Scientist: The target is the acyl-CoA thioester hydrolase YciA, with this sequence: MTTPQNAASPSPTRLPQGKMPELRVMPAPSDANVYGDVFGGWIMAQVDVAGSLPATRRANGRVATIAVNSFLFKQPVFVGDLLSFYADIVKVGNTSITVCVEVYAERNRLQADVVKVTEATLTYVATGPDRKPRQLPPLDSLISHQ

The starting minibinder is: HKSPYEEELEAIARALAEELKKVKGKKEMLIHIFTFEAVAYRETKYPKLRRSMRAVMQELDAIEKGLASGSLSVEEAAARVQEVIDRILEMLQ

Predicted structure:
Amino acid sequence: MTTPQNAASPSPTRLPQGKMPELRVMPAPSDANVYGDVFGGWIMAQVDVAGSLPATRRANGRVATIAVNSFLFKQPVFVGDLLSFYADIVKVGNTSITVCVEVYAERNRLQADVVKVTEATLTYVATGPDRKPRQLPPLDSLISHQ
Amino acid sequence: HKSPYEEELEAIARALAEELKKVKGKKEMLIHIFTFEAVAYRETKYPKLRRSMRAVMQELDAIEKGLASGSLSVEEAAARVQEVIDRILEMLQ
């Protein structure tokens, strides 16, 4: 008997524990189409902001988005949802930083329903004042000595 | 005299036009549509572009839904996105 991936039958969805979201936002009516579905492009714009934050910290400076490697729109998002965006660095290259962003919606706030609505992977590049790629600082130089 | 927002929009629209020539599959096309819709959303923050960019977002949403349902092929979706690009570039002239 081969059980399908048991991970496909999860417990009720919860916000990631022990993590701070990079962004929390509620879509406005203007962020949705005429049927009340929030535009995928609006969500991607927020995902890009959220992913850039850890990338900027790692680069100790300006970054530019060079790729959206994947974008999985798992659940519709509605006006009234409270969205929480969690970003983690998953790869660091010589000049590039790849970030995974997960988005959760808290809807029907009286009942505390949580759904995972988006997973995305984005690649950022560290840039200098001339907007050209620059080498990332060594990790040790970013660790506080305070 | 174009604002920094209009210059950026023009540059991104032209870059997308080049990428559309190379699009091979539905997943890649959907990422381009979402990315361009995200650009349009950002441009709504500039009052002169707000009405136009909301219209662009609505058209891109319709194209995305047609592609996802299969009522549009990748080639048809690319052609419709190119029409949106052409209208943007004409508007910015």
């Amino acid at each position: 008997m081969t059980t399908p991936q048991n991970a496909a039958s999860p417990s009720p969805t919860r916000l990631p524990q022990g993590k701070m979201p990079e962004l929390r936002v509620m879509p406005a009516p203007s962020d949705a189409n005429v049927y009340g579905d929030v535009f995928g492009g609006w969500i991607m714009a927020q995902v890009d902001v959220a992913g850039s934050l850890p990338a900027t910290r790692r680069a100790n400076g300006r970054v530019a988005t060079i790729a959206v490697n994947s974008f999985l729109f798992k659940q519709p998002v509605f006006v009234g949802d409270l969205l929480s965006f969690y970003a983690d660095i998953v790869k660091v290259g010589n000049t590039s930083i790849t970030v995974c962003v997960e988005v959760y919606a808290e809807r029907n706030r009286l009942q505390a329903d949580v759904v995972k609505v988006t997973e995305a992977t984005l690649t950022y590049v560290a840039t200098g004042p001339d907007r050209k790629p620059r080498q990332l600082p060594p990790l040790d130089s970013l660790i506080s000595h305070q | 005299h174009k604002s920094p927002y209009e210059e950026e929009l023009e540059a991104i629209a032209r870059a997308l036009a080049e990428e559309l020539k190379k699009v091979k599959g539905k997943k890649e096309m959907l990422i381009h549509i979402f990315t361009f819709e995200a650009v349009a959303y950002r441009e709504t923050k500039y009052p002169k572009l707000r009405r136009s960019m909301r219209a662009v977002m609505q058209e891109l949403d319709a194209i995305e839904k047609g592609l996802a349902s299969g009522s549009l092929s990748v080639e048809e979706a690319a052609a419709r996105v190119q029409e949106v690009i052409d209208r943007i570039l004409e508007m910015l002239q």

Colleague: All structures here are computed, and each replacement's effect is inferred from a prediction of the interface rather than measured.

Scientist: The first step is Q58W, in the binder's third helix. How does it fare?

Colleague: Predicted affinity is about the same, so the start remains the running best. Glutamine rests against target F39, and tryptophan keeps that contact while also reaching target N33 and V34. Touching more of this loop brings no evident benefit.

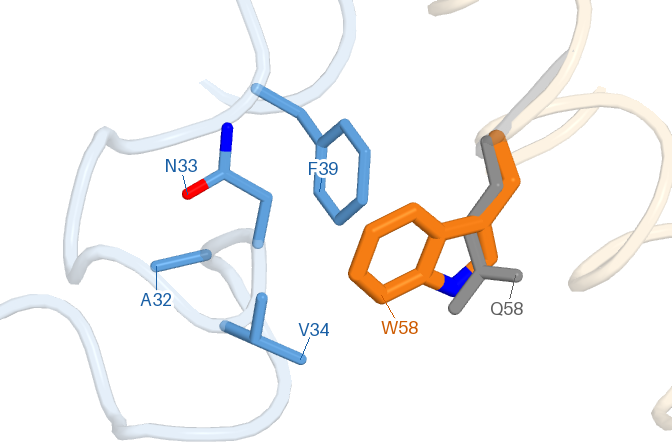
Binder Q58W beside target N33, V34 and F39, with the old side chain gray, the new one orange and target residues blue. Throughout, dashed lines are the polar contacts of just the one model drawn; the text follows the consensus of the predictions, so the two can differ.

Scientist: What about E37K, in the second helix?

Colleague: It comes out far behind in the prediction. Glutamate lies against target F39 and G41 and hydrogen-bonds to the G41 backbone. With lysine, the binder cannot be placed reliably. Lysine's charged tip cannot accept a hydrogen bond, which may be what this site requires.

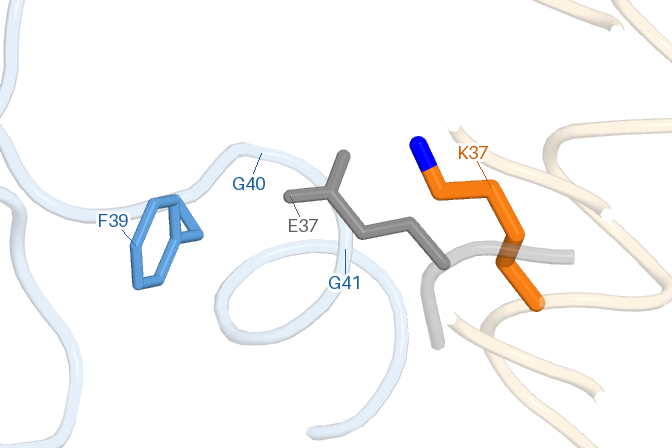
Binder E37K with target F39, G40 and G41.

Scientist: And A38Y, next door?

Colleague: Predicted affinity falls, so alanine stays. It fits against target G41, M44 and A45. Tyrosine keeps those neighbors and adds a hydrogen bond to target D48. Elsewhere, binder K65 meets target D37, but binder I31 loses target V68. The ring may disturb the helix's seating enough to outweigh the additions.

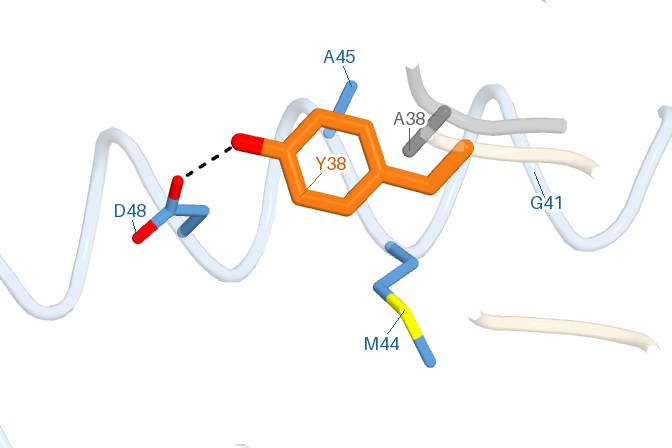
Binder A38Y among target G41, M44, A45 and D48.

Scientist: What does D61H do in the third helix?

Colleague: Predicted affinity drops sharply. Aspartate hydrogen-bonds to target N33 and touches target F39, whereas the histidine variant has no dependable bound arrangement. A bulkier ring probably cannot reproduce the short carboxylate's bonding geometry.

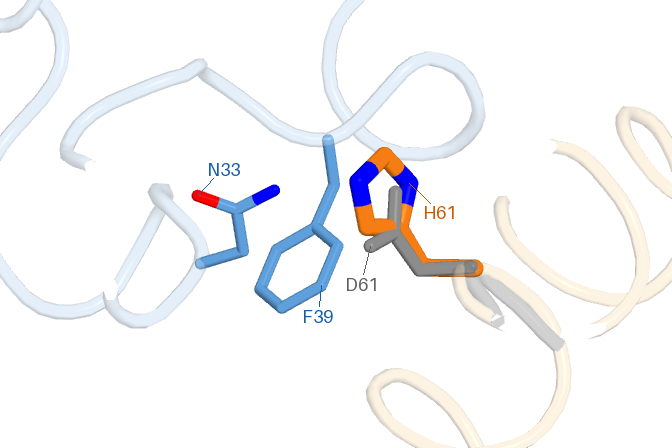
Binder D61H laid onto the earlier design's pose, with target N33 and F39.

Scientist: How about I88V, in the fourth helix?

Colleague: It comes out ahead in the prediction and becomes the running best, so later steps carry V88. Neither residue has a steady contact with the target, so contacts don't explain the gain. The smaller side chain might adjust how the binder's own helices fit together.

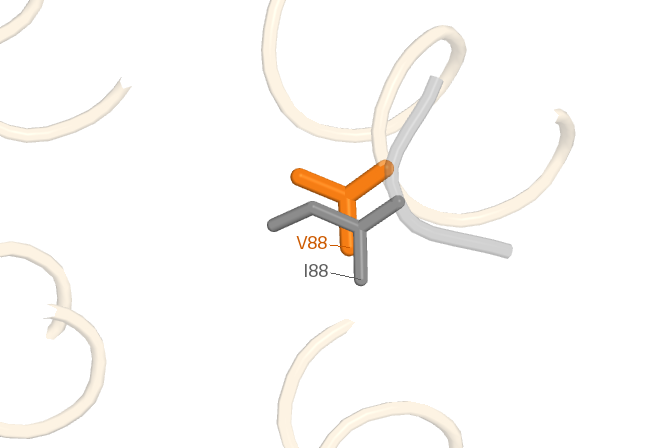
Binder I88V, with no target residue close enough to draw.

Scientist: And R80K, in that same helix?

Colleague: The prediction is essentially level, and R80 stays. Both side chains are positively charged, and neither engages the target consistently.

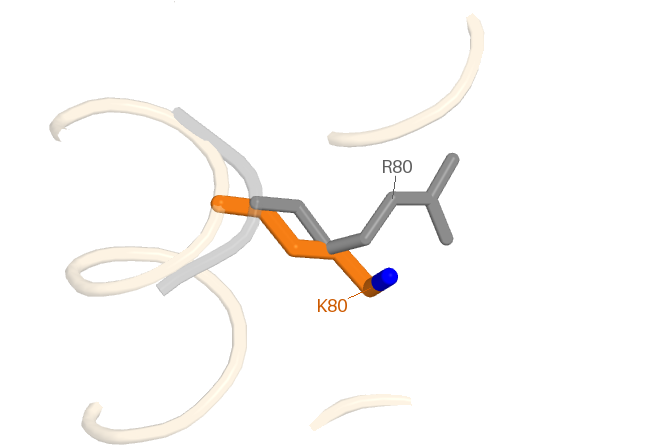
Binder R80K, with no target residue within drawing range.

Scientist: This step pairs Y41Q in the second helix with D61E in the third. What happens?

Colleague: The pair lands far behind in the prediction. In the running best, binder Y41 lies against target W42 and A45, while binder D61 bonds to target N33 and touches F39. The variant has no trustworthy placement. Losing the aromatic ring or lengthening the acid could each be responsible.

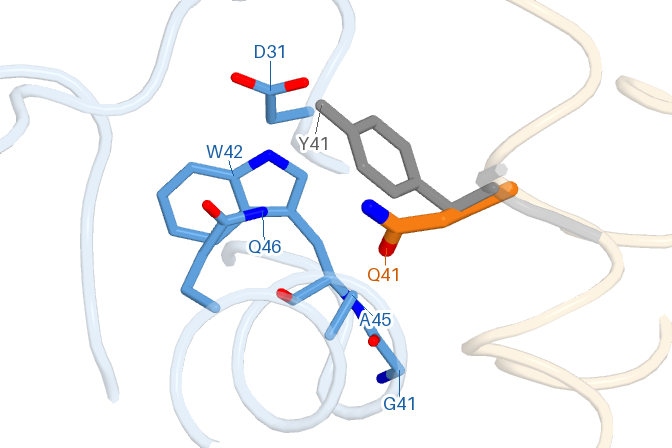
Binder Y41Q laid onto the earlier design's pose, near target D31, W42 and A45.

Scientist: What about I31M, in the second helix?

Colleague: Predicted affinity falls steeply. Isoleucine touches target V68. Methionine reaches target S70 and F71 as well, and binder Y41 gains a hydrogen bond to target W42, so the contacts don't explain the loss. Perhaps a stiff, branched side chain suits this strand better than a flexible one.

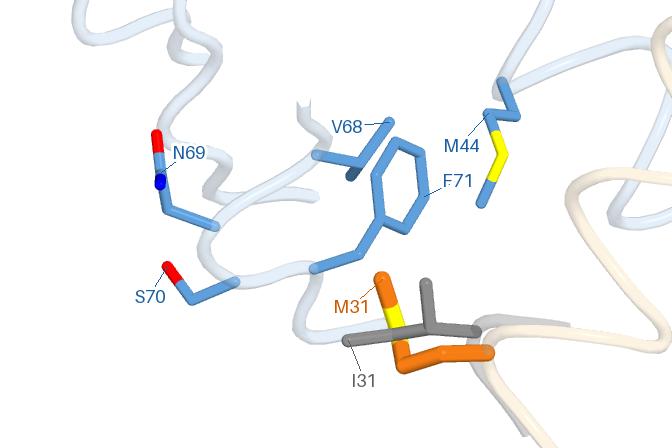
Binder I31M beside target V68, S70 and F71.

Scientist: Back at binder position 38, how does A38L do?

Colleague: It comes out far behind in the prediction. Alanine's fit against target G41, M44 and A45 gives way to an uncertain placement of the binder. Together with tyrosine, this suggests limited room. Size isn't everything, though: the larger tyrosine costs less, possibly helped by its flat ring or its hydrogen bond.

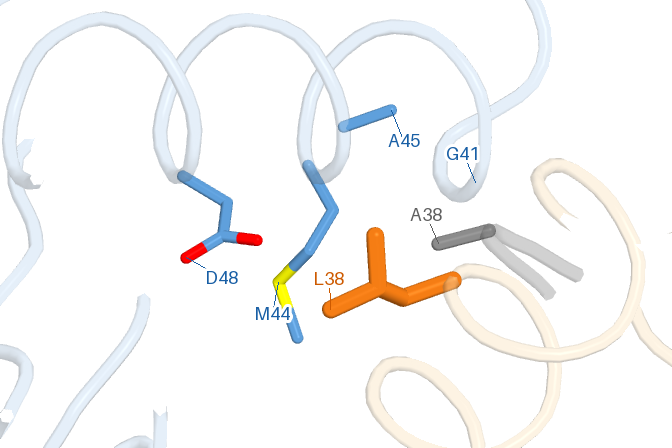
Binder A38L with target G41, M44, A45 and D48.

Scientist: And E37D?

Colleague: That brings a large fall in predicted affinity. Aspartate keeps the charge, the contact with target G41 and the backbone hydrogen bond, but no longer reaches target F39. Binder K65 also picks up a contact with target D37. The shorter side chain suggests that reach matters here even when the bond survives.

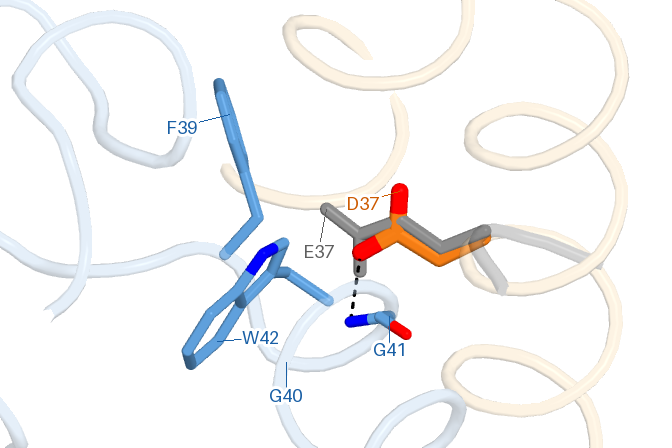
Binder E37D near target F39, G41 and W42.

Scientist: What comes of T35V in the second helix with R54S in the third?

Colleague: Together they trail far behind in the prediction. Threonine only grazes target M44 and V68, and valine settles against both. Serine, however, loses arginine's contact and backbone hydrogen bond with target S30, while binder E37 and Q58 both lose target F39. Removing the long arginine is a plausible cause, but neither replacement appears alone.

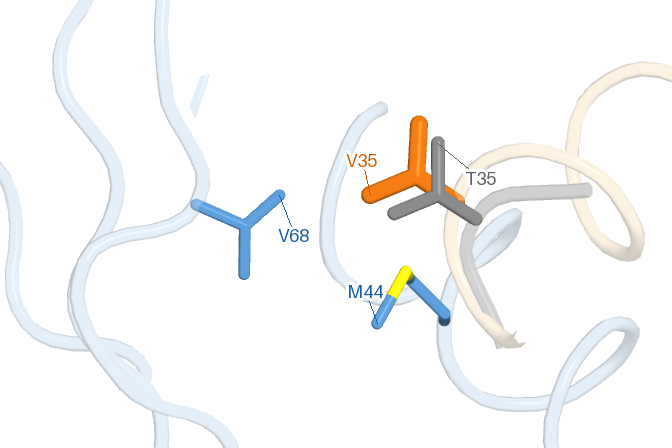
Binder T35V with target M44 and V68.

Scientist: How about L30R in the second helix with S71E in a loop?

Colleague: Predicted affinity rises, and both join V88 in the running best. Leucine has no lasting target contact, while arginine just brushes target F73. Binder position 71 has no steady contact before or after. That explains little. Added surface charges might help, but neither replacement can take the credit alone.

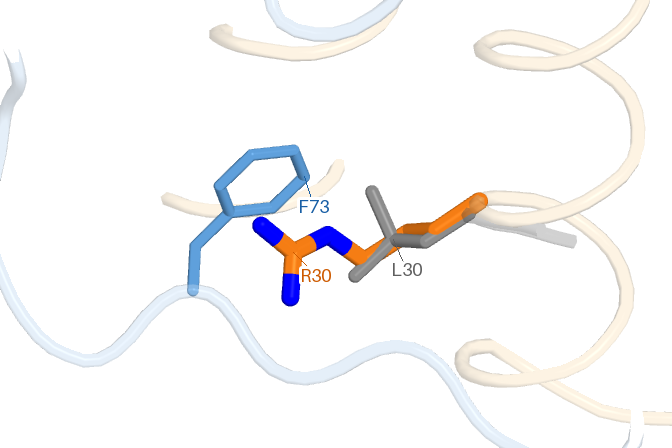
Binder L30R beside target F73.

Scientist: What do Y41W and R42M do together in the second helix?

Colleague: They send predicted affinity far down. Beforehand, tyrosine sits against target W42 and A45, and arginine lightly touches target A45 and D48. Afterwards, no bound arrangement is convincing. Tryptophan may be too bulky, or methionine may remove a useful positive charge near target D48.

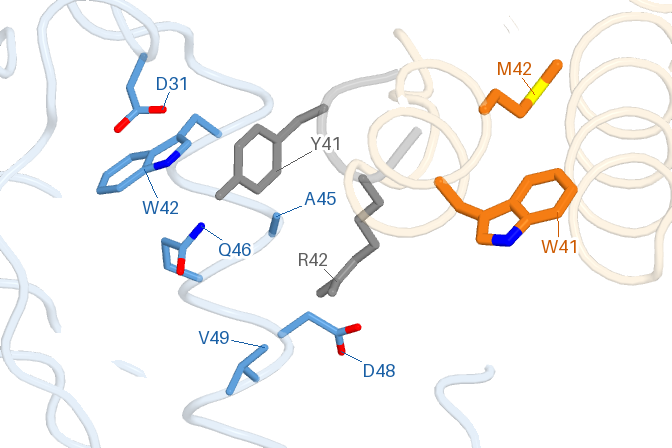
Binder Y41W and R42M laid onto the earlier design's pose, with target W42, A45 and D48.

Scientist: And M57Q with D61H, in the third helix?

Colleague: This variant comes out far behind in the prediction. Both original residues touch target F39, and the aspartate bonds to target N33, but the variant cannot be placed with confidence. D61H alone is already very costly on the starting design, so this says little about M57Q.

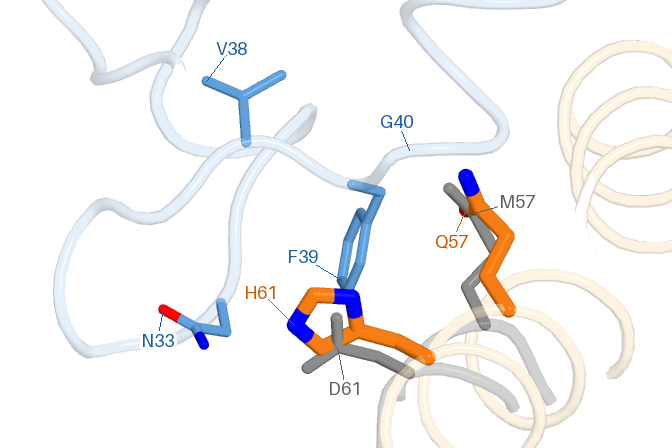
Binder M57Q and D61H near target N33, V38 and F39.

Scientist: What about Y41S by itself?

Colleague: Predicted affinity falls a long way, and the binder's position becomes uncertain. Serine keeps a hydroxyl but lacks the ring with which tyrosine reaches target W42 and A45. That broad surface is probably important.

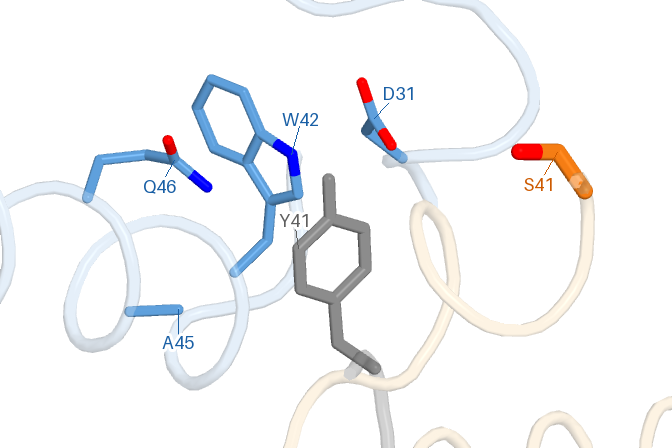
Binder Y41S laid onto the earlier design's pose, with target D31, W42 and A45.

Scientist: How does Y41H compare with the running best?

Colleague: It too is far behind in the prediction. Histidine still touches target W42 and hydrogen-bonds to target D31, but it loses target A45. The binder shifts, and its Q58 leaves target F39. A smaller, more polar ring apparently cannot fill tyrosine's place.

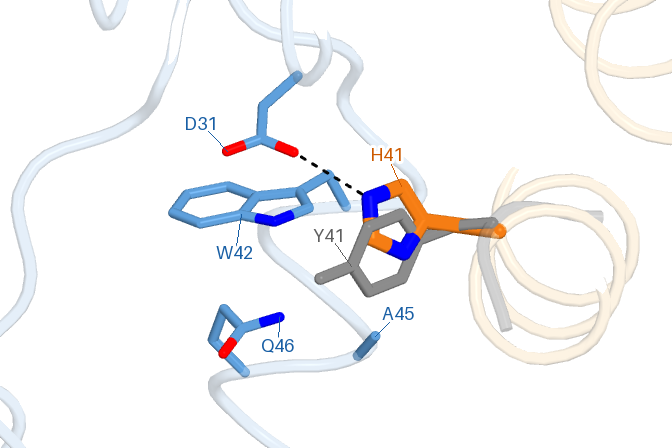
Binder Y41H among target D31, W42, A45 and Q46.

Scientist: And E37Q?

Colleague: It comes out ahead in the prediction and becomes the running best. Like glutamate, glutamine touches target F39 and G41 and bonds to the G41 backbone, so the contacts don't distinguish them. A neutral amide may be cheaper to bury than a charge. It also keeps the reach that aspartate lacks and the hydrogen-bond acceptor that lysine lacks.

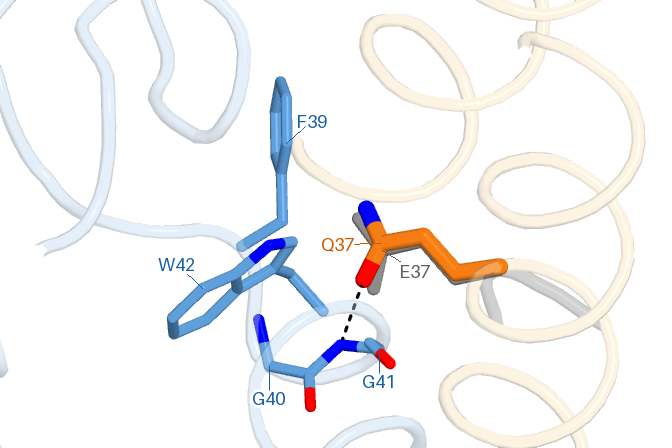
Binder E37Q with target F39, G40, G41 and W42.

Scientist: Which design is best overall?

Colleague: The one carrying L30R, E37Q, S71E and I88V. It comes out far ahead of the start in the prediction, with a confidently modelled interface. Its sequence is: HKSPYEEELEAIARALAEELKKVKGKKEMRIHIFTFQAVAYRETKYPKLRRSMRAVMQELDAIEKGLASGELSVEEAAARVQEVIDRVLEMLQ

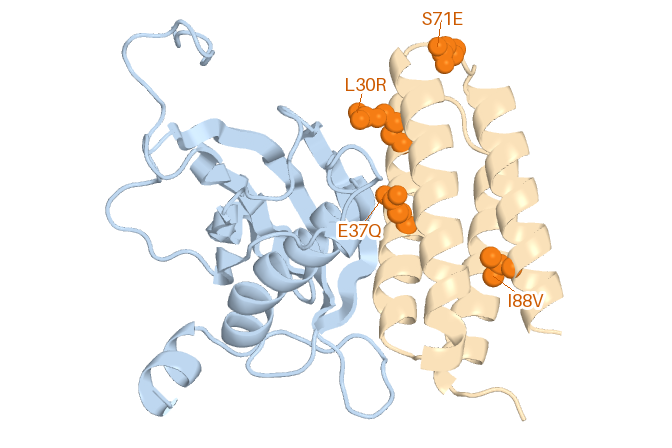
The whole final complex, with the target pale blue, the binder pale orange and side chains that differ from the start as orange spheres.

Scientist: So what does this target want from a binder?

Colleague: The predictions favor a second helix seated closely against the target helix that holds G41 and A45. On the binder, that means a small alanine at 38, tyrosine at 41 against target W42 and A45, and glutamine at 37, long enough to touch target F39 while bonding to the G41 backbone. Branched binder I31 meets target V68. In the final model, binder F34 also covers target G40, G41, M44 and F71, and binder R42 forms a salt bridge with target D48, though no step isolates either.

The third helix supplies a short acid, D61, which bonds to target N33 and joins binder M57 against target F39, and a long donor, R54, which reaches the backbone of target S30. The evidence is firmest for D61, since the other two change only in pairs. With little or no target contact, binder V88 and the R30 and E71 pair are favored for less clear reasons.

The predictions argue against bulk at binder position 38, a shorter or positive side chain at 37, methionine at 31, histidine at 61, and serine or histidine at 41. Extra contacts alone are a poor guide, since several variants gain them while predicted affinity stays level or falls.